Biochemist: The target is an AraC family transcriptional regulator from Bacteroidota, possibly just one domain of it. Its sequence is: MQCRSRGTEKKYPVEIRTIPKRRIAYIKVVDAFREGVVIDTFGQMTKWSKKQRLFEKETIFGMSLDDPEVTPKSQYRYEVCITLPDDFKIDSDMMLQTTVLPACKYAITRVSGDLKEVGQAINYMFDIWLVNSGYECEHLHALEIFRDKDQLCNWEHFELDFCIPVKMLGS

The starting design, a 76-residue minibinder, is: MSRWDRFFDRLENSPLYDDLEELFDEIFPSFLRWRRRRRARFDRRDDDEDMFAFLHRFPPRLRQMLMFIWERRRRQ

The predicted pose of the binder on its target:
């Protein structure tokens, strides 16, 4: 009997695109599943980036760093990130670090909707699209790119790109 | 008390709750397939740790809400 009433029957457009090497600033979150920690960190990034006049021009995104198959949950890391202009001089700050992200190929789905829509799109990418795509998933650096930065704390509606790092099978 | 503590105290009455339960039901078959593959490679037997790891694919706020649904169903 075919299962046709699961909510994963909806298809989501997936674009393959290389995102180039870029400088970022980030705030590290350890034990990221504790209540409120991630949203408070986005608040800190919003405040800092507005003060630096970066908020309007730059990309704010979240990044998961750890392999969930092998990492204890209390050690799981998340980073709240913003891109930096090449010529931006960053002040020293204990909470804010910088690094360079390498160019990487991503499978990207653009999601507009509520929490259910976001969850359905992400499950589609992993459970349906990736399985049929000829790509394999890189596990450490999925990105949540926020298109509507004024709504980072909004529970009712999301505008985000969900990006899975991918590599062609058999390469 | 954090605003997250207050949110979870009210989650069952939130307009989001029914949608979260439906989403959980929709992804649960994916979890079972993922768990089977994971257990074939790793000798893990902790269902809470496995669900926590599986939900890592979702944004942290959604992860916490789905984990809340999981925990309530596990206590039945």

What is the site like?

Structural biologist: One target helix presents L115, K116, G119, Q120, I122, N123 and D127, mixing nonpolar and polar surface. Nearby lie the target's I39 and loops bearing F33, E69 and W155. All structures and outcomes here are computed predictions, not assay results.

Biochemist: The first candidate combines E22K, E26M and E49Y. The binder's E22 forms a salt bridge with target K116, E26 hydrogen-bonds to Q120, and E49 grazes K73. Do these substitutions leave affinity intact?

Structural biologist: No, predicted affinity drops sharply, and no reliable binding arrangement emerges. Lysine would face a like charge and methionine is a poor hydrogen-bond partner, but no single substitution can be blamed.

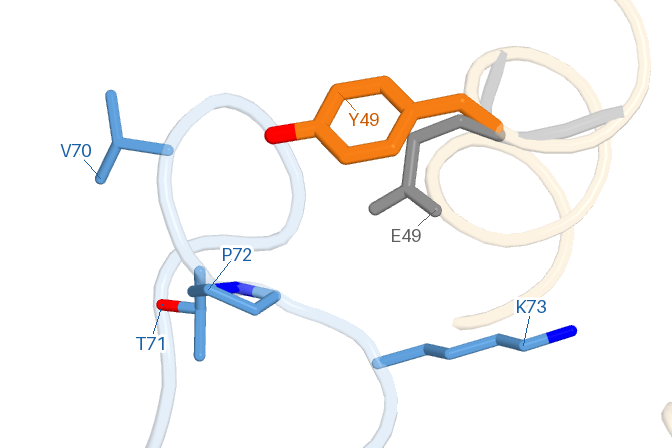
E49Y, overlaid on the earlier pose near target P72 and K73, with the old side chain gray, the new one orange and target residues blue. In every panel, a dashed line is a polar contact in that particular model; the discussion ignores those that don't recur across predictions.

Biochemist: R38, in the binder's second helix, rests against target E69 and hydrogen-bonds to its backbone. Would R38L help or hurt?

Structural biologist: Hurt, badly, in the prediction. The binder cannot be placed with confidence. Leucine offers neither a side-chain hydrogen bond nor a positive charge, which may matter beside this acidic residue.

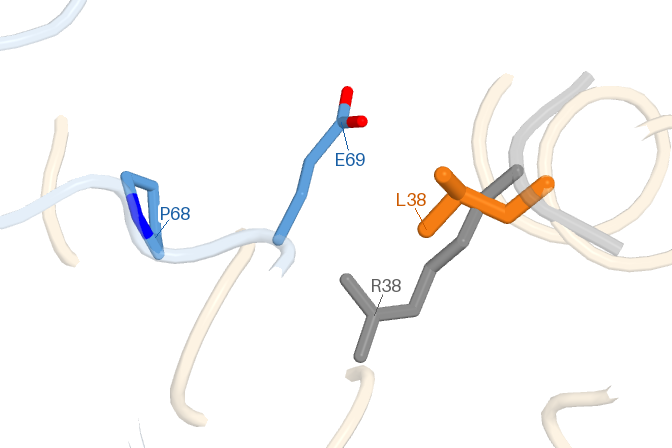
R38L, overlaid on the earlier pose beside target P68 and E69.

Biochemist: The binder's L16, at the start of that helix, only brushes target L115. Is L16Q deleterious to binding?

Structural biologist: Yes, it is predicted to be severely deleterious, leaving no dependable model of the complex. So faint a contact does not explain the result.

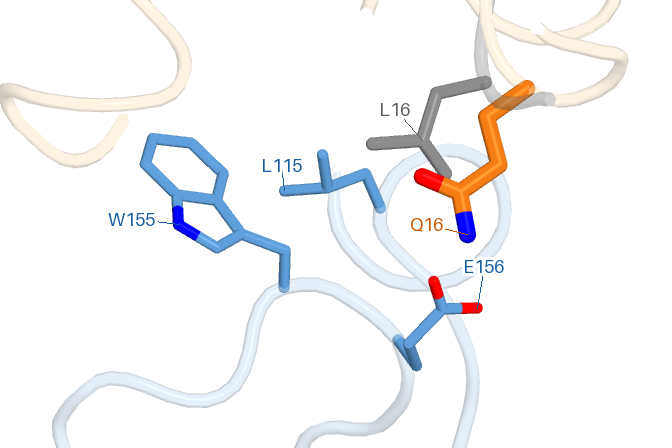
L16Q, overlaid on the earlier pose near target L115, W155 and E156.

Biochemist: R61, in the binder's fourth helix, lies against target I39, W155 and F158 and hydrogen-bonds to the backbone of L152. Is R61V likely to make the binder stickier?

Structural biologist: Yes, likely stickier, and this becomes the current lead. Valine keeps I39 and W155 but gives up the rest, while the binder's F7 and M65 lose touch with W155. A compact nonpolar side chain probably suits this greasy patch better than a long, charged one.

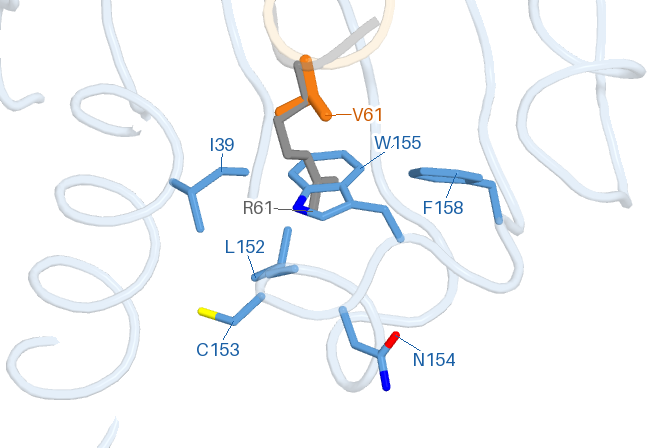
R61V among target I39, L152, W155 and F158.

Biochemist: With V61 in place, take F8Y, L23R and F52M. The binder's F8 touches target E35, L23 covers K116, G119 and Q120, and F52 meets F33 and K73. Does this set compromise recognition?

Structural biologist: Yes, predicted recognition is heavily compromised, and the binder's position becomes uncertain. Arginine may be repelled by K116, and methionine removes an aromatic partner for F33, though their effects are inseparable here.

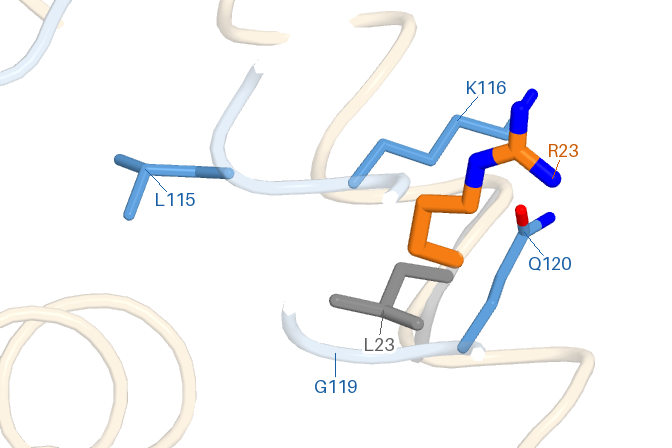
L23R, overlaid on the earlier pose against target K116, G119 and Q120.

Biochemist: The binder's L16 skims target L115, I27 leans on N123, and Q64 hydrogen-bonds to the backbone of F33 and R34. Do L16M, I27K and Q64L together sacrifice binding strength?

Structural biologist: Yes, much predicted strength is sacrificed, with no trustworthy pose. Leucine cannot make glutamine's hydrogen bonds, but the other substitutions may contribute too.

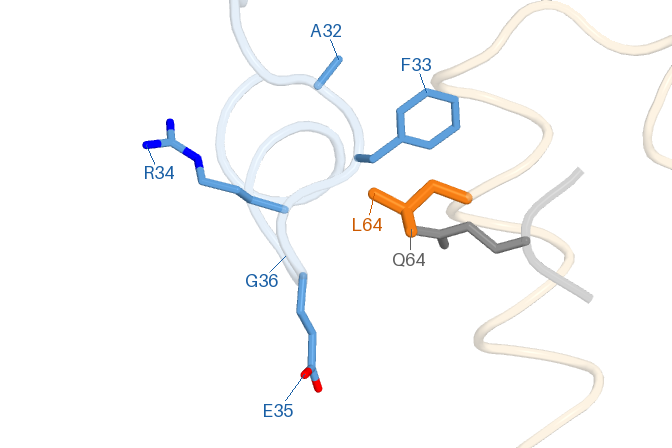
Q64L beside target F33, R34 and E35.

Biochemist: The binder's S30 hydrogen-bonds to target N123 and D127, R41 pairs with E69, and A53 touches P68. Do S30T, R41F and A53I leave affinity intact?

Structural biologist: No, computed affinity falls steeply. Threonine keeps serine's bonds, isoleucine reaches both P68 and E69, and the binder's L62 gains V118. But F41 finds no lasting partner, and the binder's R57 loses a hydrogen bond to N123. Those polar losses may outweigh the added packing.

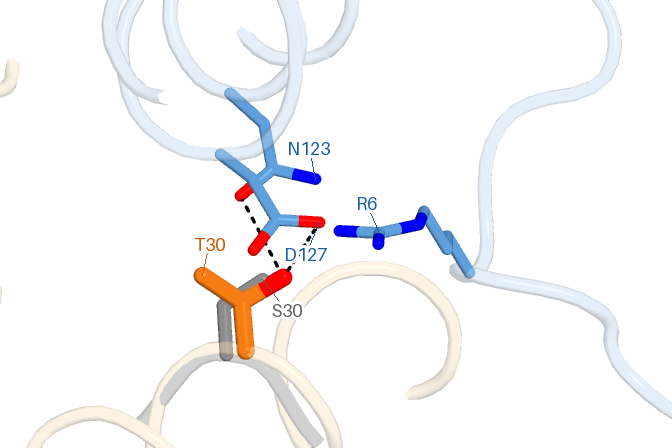
S30T next to target N123 and D127.

Biochemist: The binder's D19 touches target K116 and sits near the like-charged D114. F8 contacts E35, and L23 spans K116, G119 and Q120. Would F8H, D19R and L23Y help or hurt?

Structural biologist: Hurt, by a wide predicted margin, despite attractive new contacts. R19 forms a salt bridge with D114, and Y23 adds hydrogen bonds to N123 and the G119 backbone. The binder's F7 gains I39 and W155, and its R10 pairs with E156. However, H8 disengages, I27 leaves N123, and S30 loses its bonds to N123 and D127. Perhaps the bulky tyrosine displaces its neighbors, though this candidate cannot establish that.

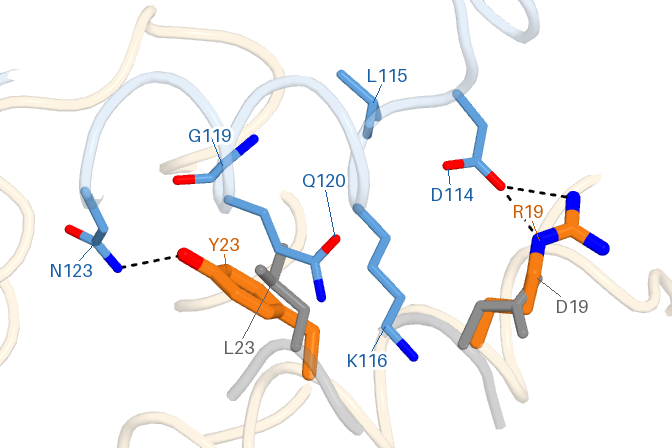
L23Y and D19R facing target D114, K116, G119 and N123.

Biochemist: The binder's R3 grazes target C153, R33 forms a salt bridge with D127, and V61 sits against I39 and W155. Is combining R3Q, R33M and V61A deleterious?

Structural biologist: Yes, strongly so in the prediction. Q3 merely brushes D40, M33 has no stable contact, and A61 keeps only W155. The binder's R57 takes over pairing with D127 but leaves I122. Its H56 gains a bond to the D66 backbone, while S30 sits less snugly against D127. Losing R33's charge or shrinking V61 could each be costly.

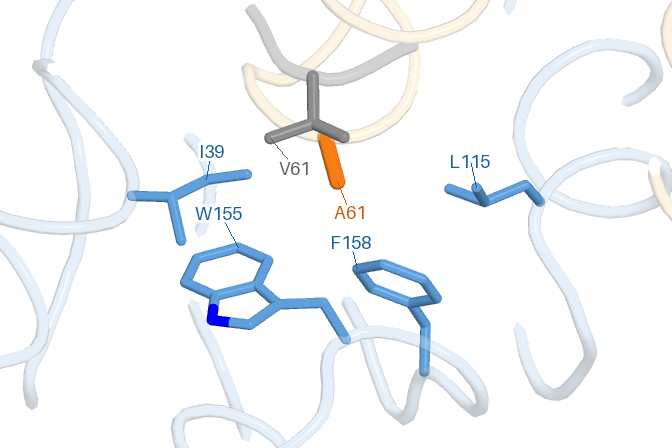
V61A near target I39 and W155.

Biochemist: Consider R3E, E26Q and R57V. The binder's R3 is marginally near target C153, E26 bonds to Q120, and R57, in the third helix, lies along I122 and F126 while bonding to N123. Is this likely stickier?

Structural biologist: No, likely far less sticky, and no convincing complex forms in the model. Valine lacks arginine's reach and polar tip, a plausible cause among the three substitutions.

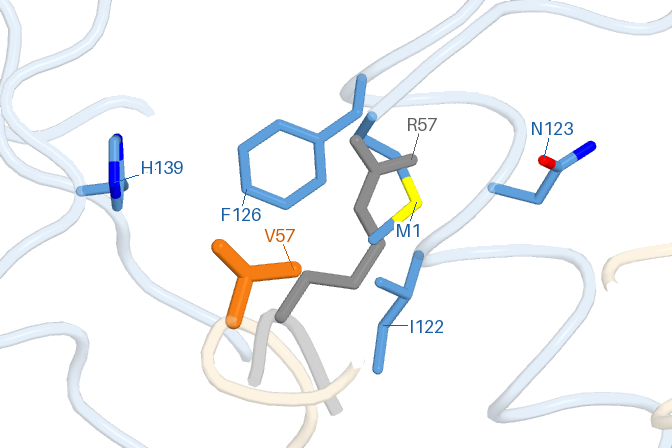
R57V near target I122, N123 and F126.

Biochemist: The binder's F8 rests on target E35, I27 on N123, and R41 pairs with E69. Do F8Q, I27H and R41Y compromise recognition?

Structural biologist: Yes, predicted recognition suffers greatly, and the pose is unresolved. Making nonpolar contacts polar and removing a salt bridge could both be responsible.

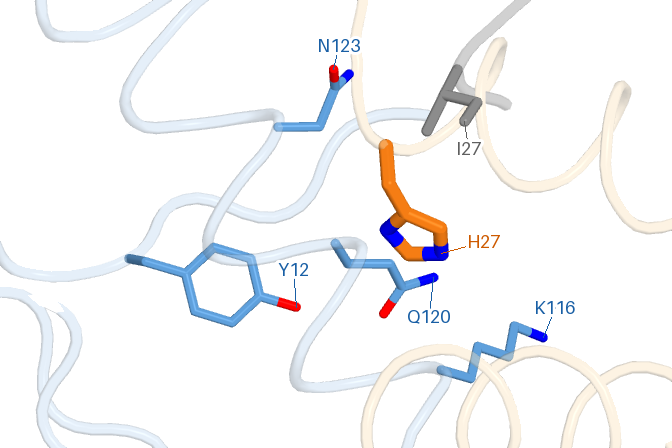
I27H, overlaid on the earlier pose near target Q120 and N123.

Biochemist: Now Q64L alone, where the binder's glutamine bonds to the backbone of target F33 and R34. Does it sacrifice binding strength?

Structural biologist: Yes, predicted strength declines, though less drastically than in the earlier combination. Leucine only skims F33 and G36, and the binder's R57 loses its bond to N123. This loop's exposed backbone apparently favors a polar partner.

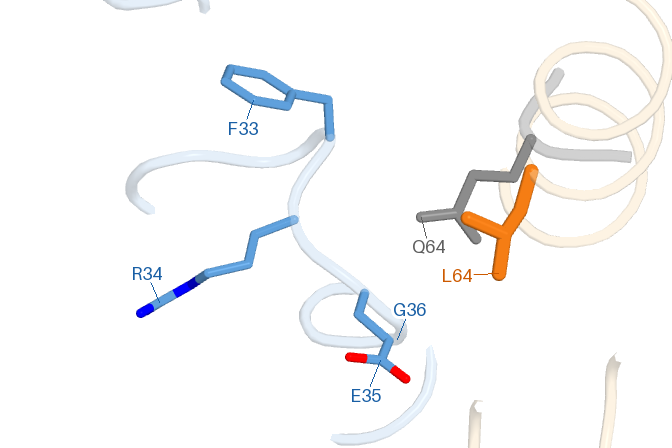
Q64L alongside target F33, R34 and G36.

Biochemist: Next come L11F, L16Q and W34F. The binder's L11, in the first helix, and W34, in the second, make no persistent target contact, and L16 brushes L115. Is affinity left intact?

Structural biologist: Predicted affinity actually increases, making this the current lead. Neither phenylalanine engages the target, and Q16 just grazes W155 and E156. The binder's L20 gains L115, while A53 leaves P68. The binder's helices may settle differently, but the contacts offer little explanation. L16Q fared very poorly alone in the starting design, so its effect seems to depend on context.

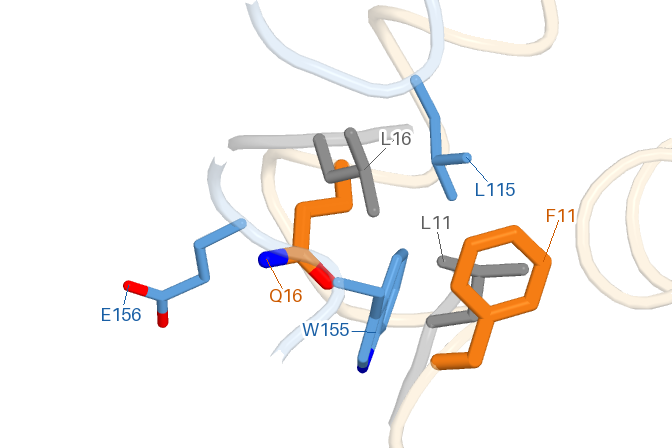
L16Q and L11F near target L115, W155 and E156.

Biochemist: In this lead, D19 sits near the target's like-charged D114, R38 only grazes E69, and V61 contacts I39. Would D19S, R38L and V61R help or hurt?

Structural biologist: Hurt, greatly, by prediction, with no credible placement. Leucine at 38 and arginine at 61 were each disfavored in earlier single comparisons, so any benefit from removing D19's charge could be hidden.

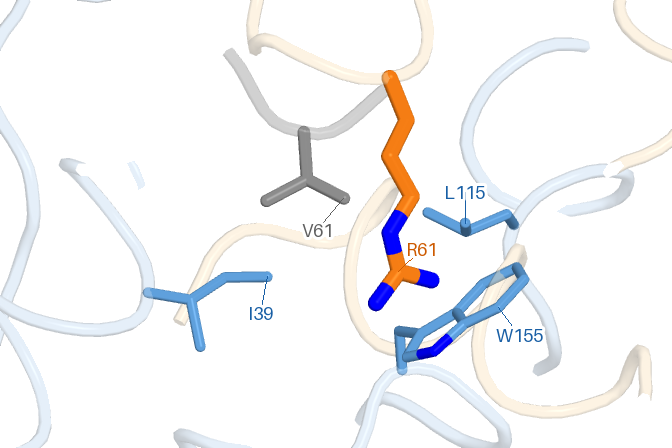
V61R, overlaid on the earlier pose near target I39, L115 and W155.

Biochemist: F58, in the loop before the binder's fourth helix, lies against target G119 and I122. Is F58L deleterious?

Structural biologist: Yes, the predicted loss is large, and the binder has no well-defined position. Glycine leaves an open patch on the target helix, which a broad ring probably covers better than leucine does.

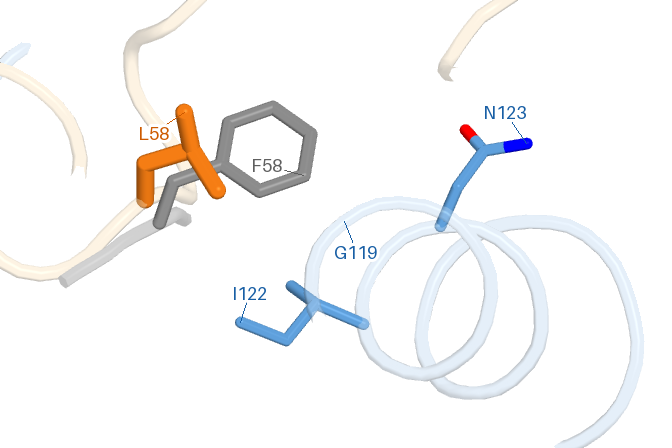
F58L against target G119, I122 and N123.

Biochemist: Which design comes out best overall?

Structural biologist: The one carrying L11F, L16Q, W34F and R61V. It has a confidently modelled interface and is predicted to bind far better than the start. Its sequence is: MSRWDRFFDRFENSPQYDDLEELFDEIFPSFLRFRRRRRARFDRRDDDEDMFAFLHRFPPVLRQMLMFIWERRRRQ

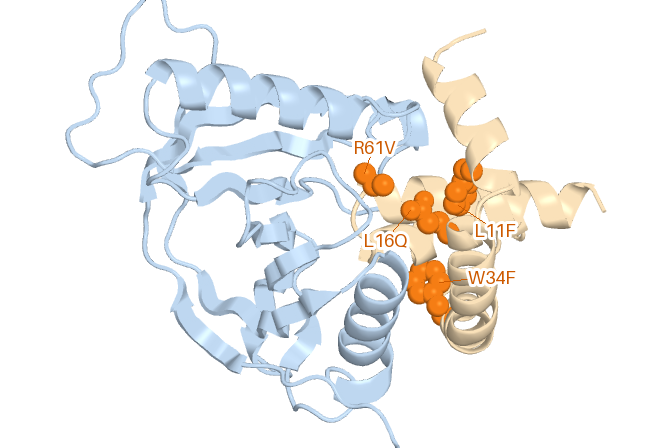
The final complex, with the target pale blue, the binder pale orange and side chains that differ from the start as orange spheres.

Biochemist: So what does this target want from a binder?

Structural biologist: The predictions favor a nonpolar center with polar partners around it. Single substitutions give the clearest evidence: an aromatic ring at binder position 58 over target G119 and I122, compact valine at 61 against I39, and a hydrogen-bonding glutamine at 64 for the F33 and R34 backbone. Arginine is also preferred to leucine at 38, at least in the starting design.

Combined substitutions suggest, less firmly, keeping the binder's L23, I27 and F52 for packing, E26 and S30 for hydrogen bonds, and R57 along target I122, N123 and F126. The same goes for the salt bridges from binder E22, R33 and R41 to target K116, D127 and E69. Avoid returning arginine to 61, stripping away those polar partners, or assuming that added contacts mean stronger predicted binding. Positions with little target contact can matter too, so judge them in the context of the whole binder.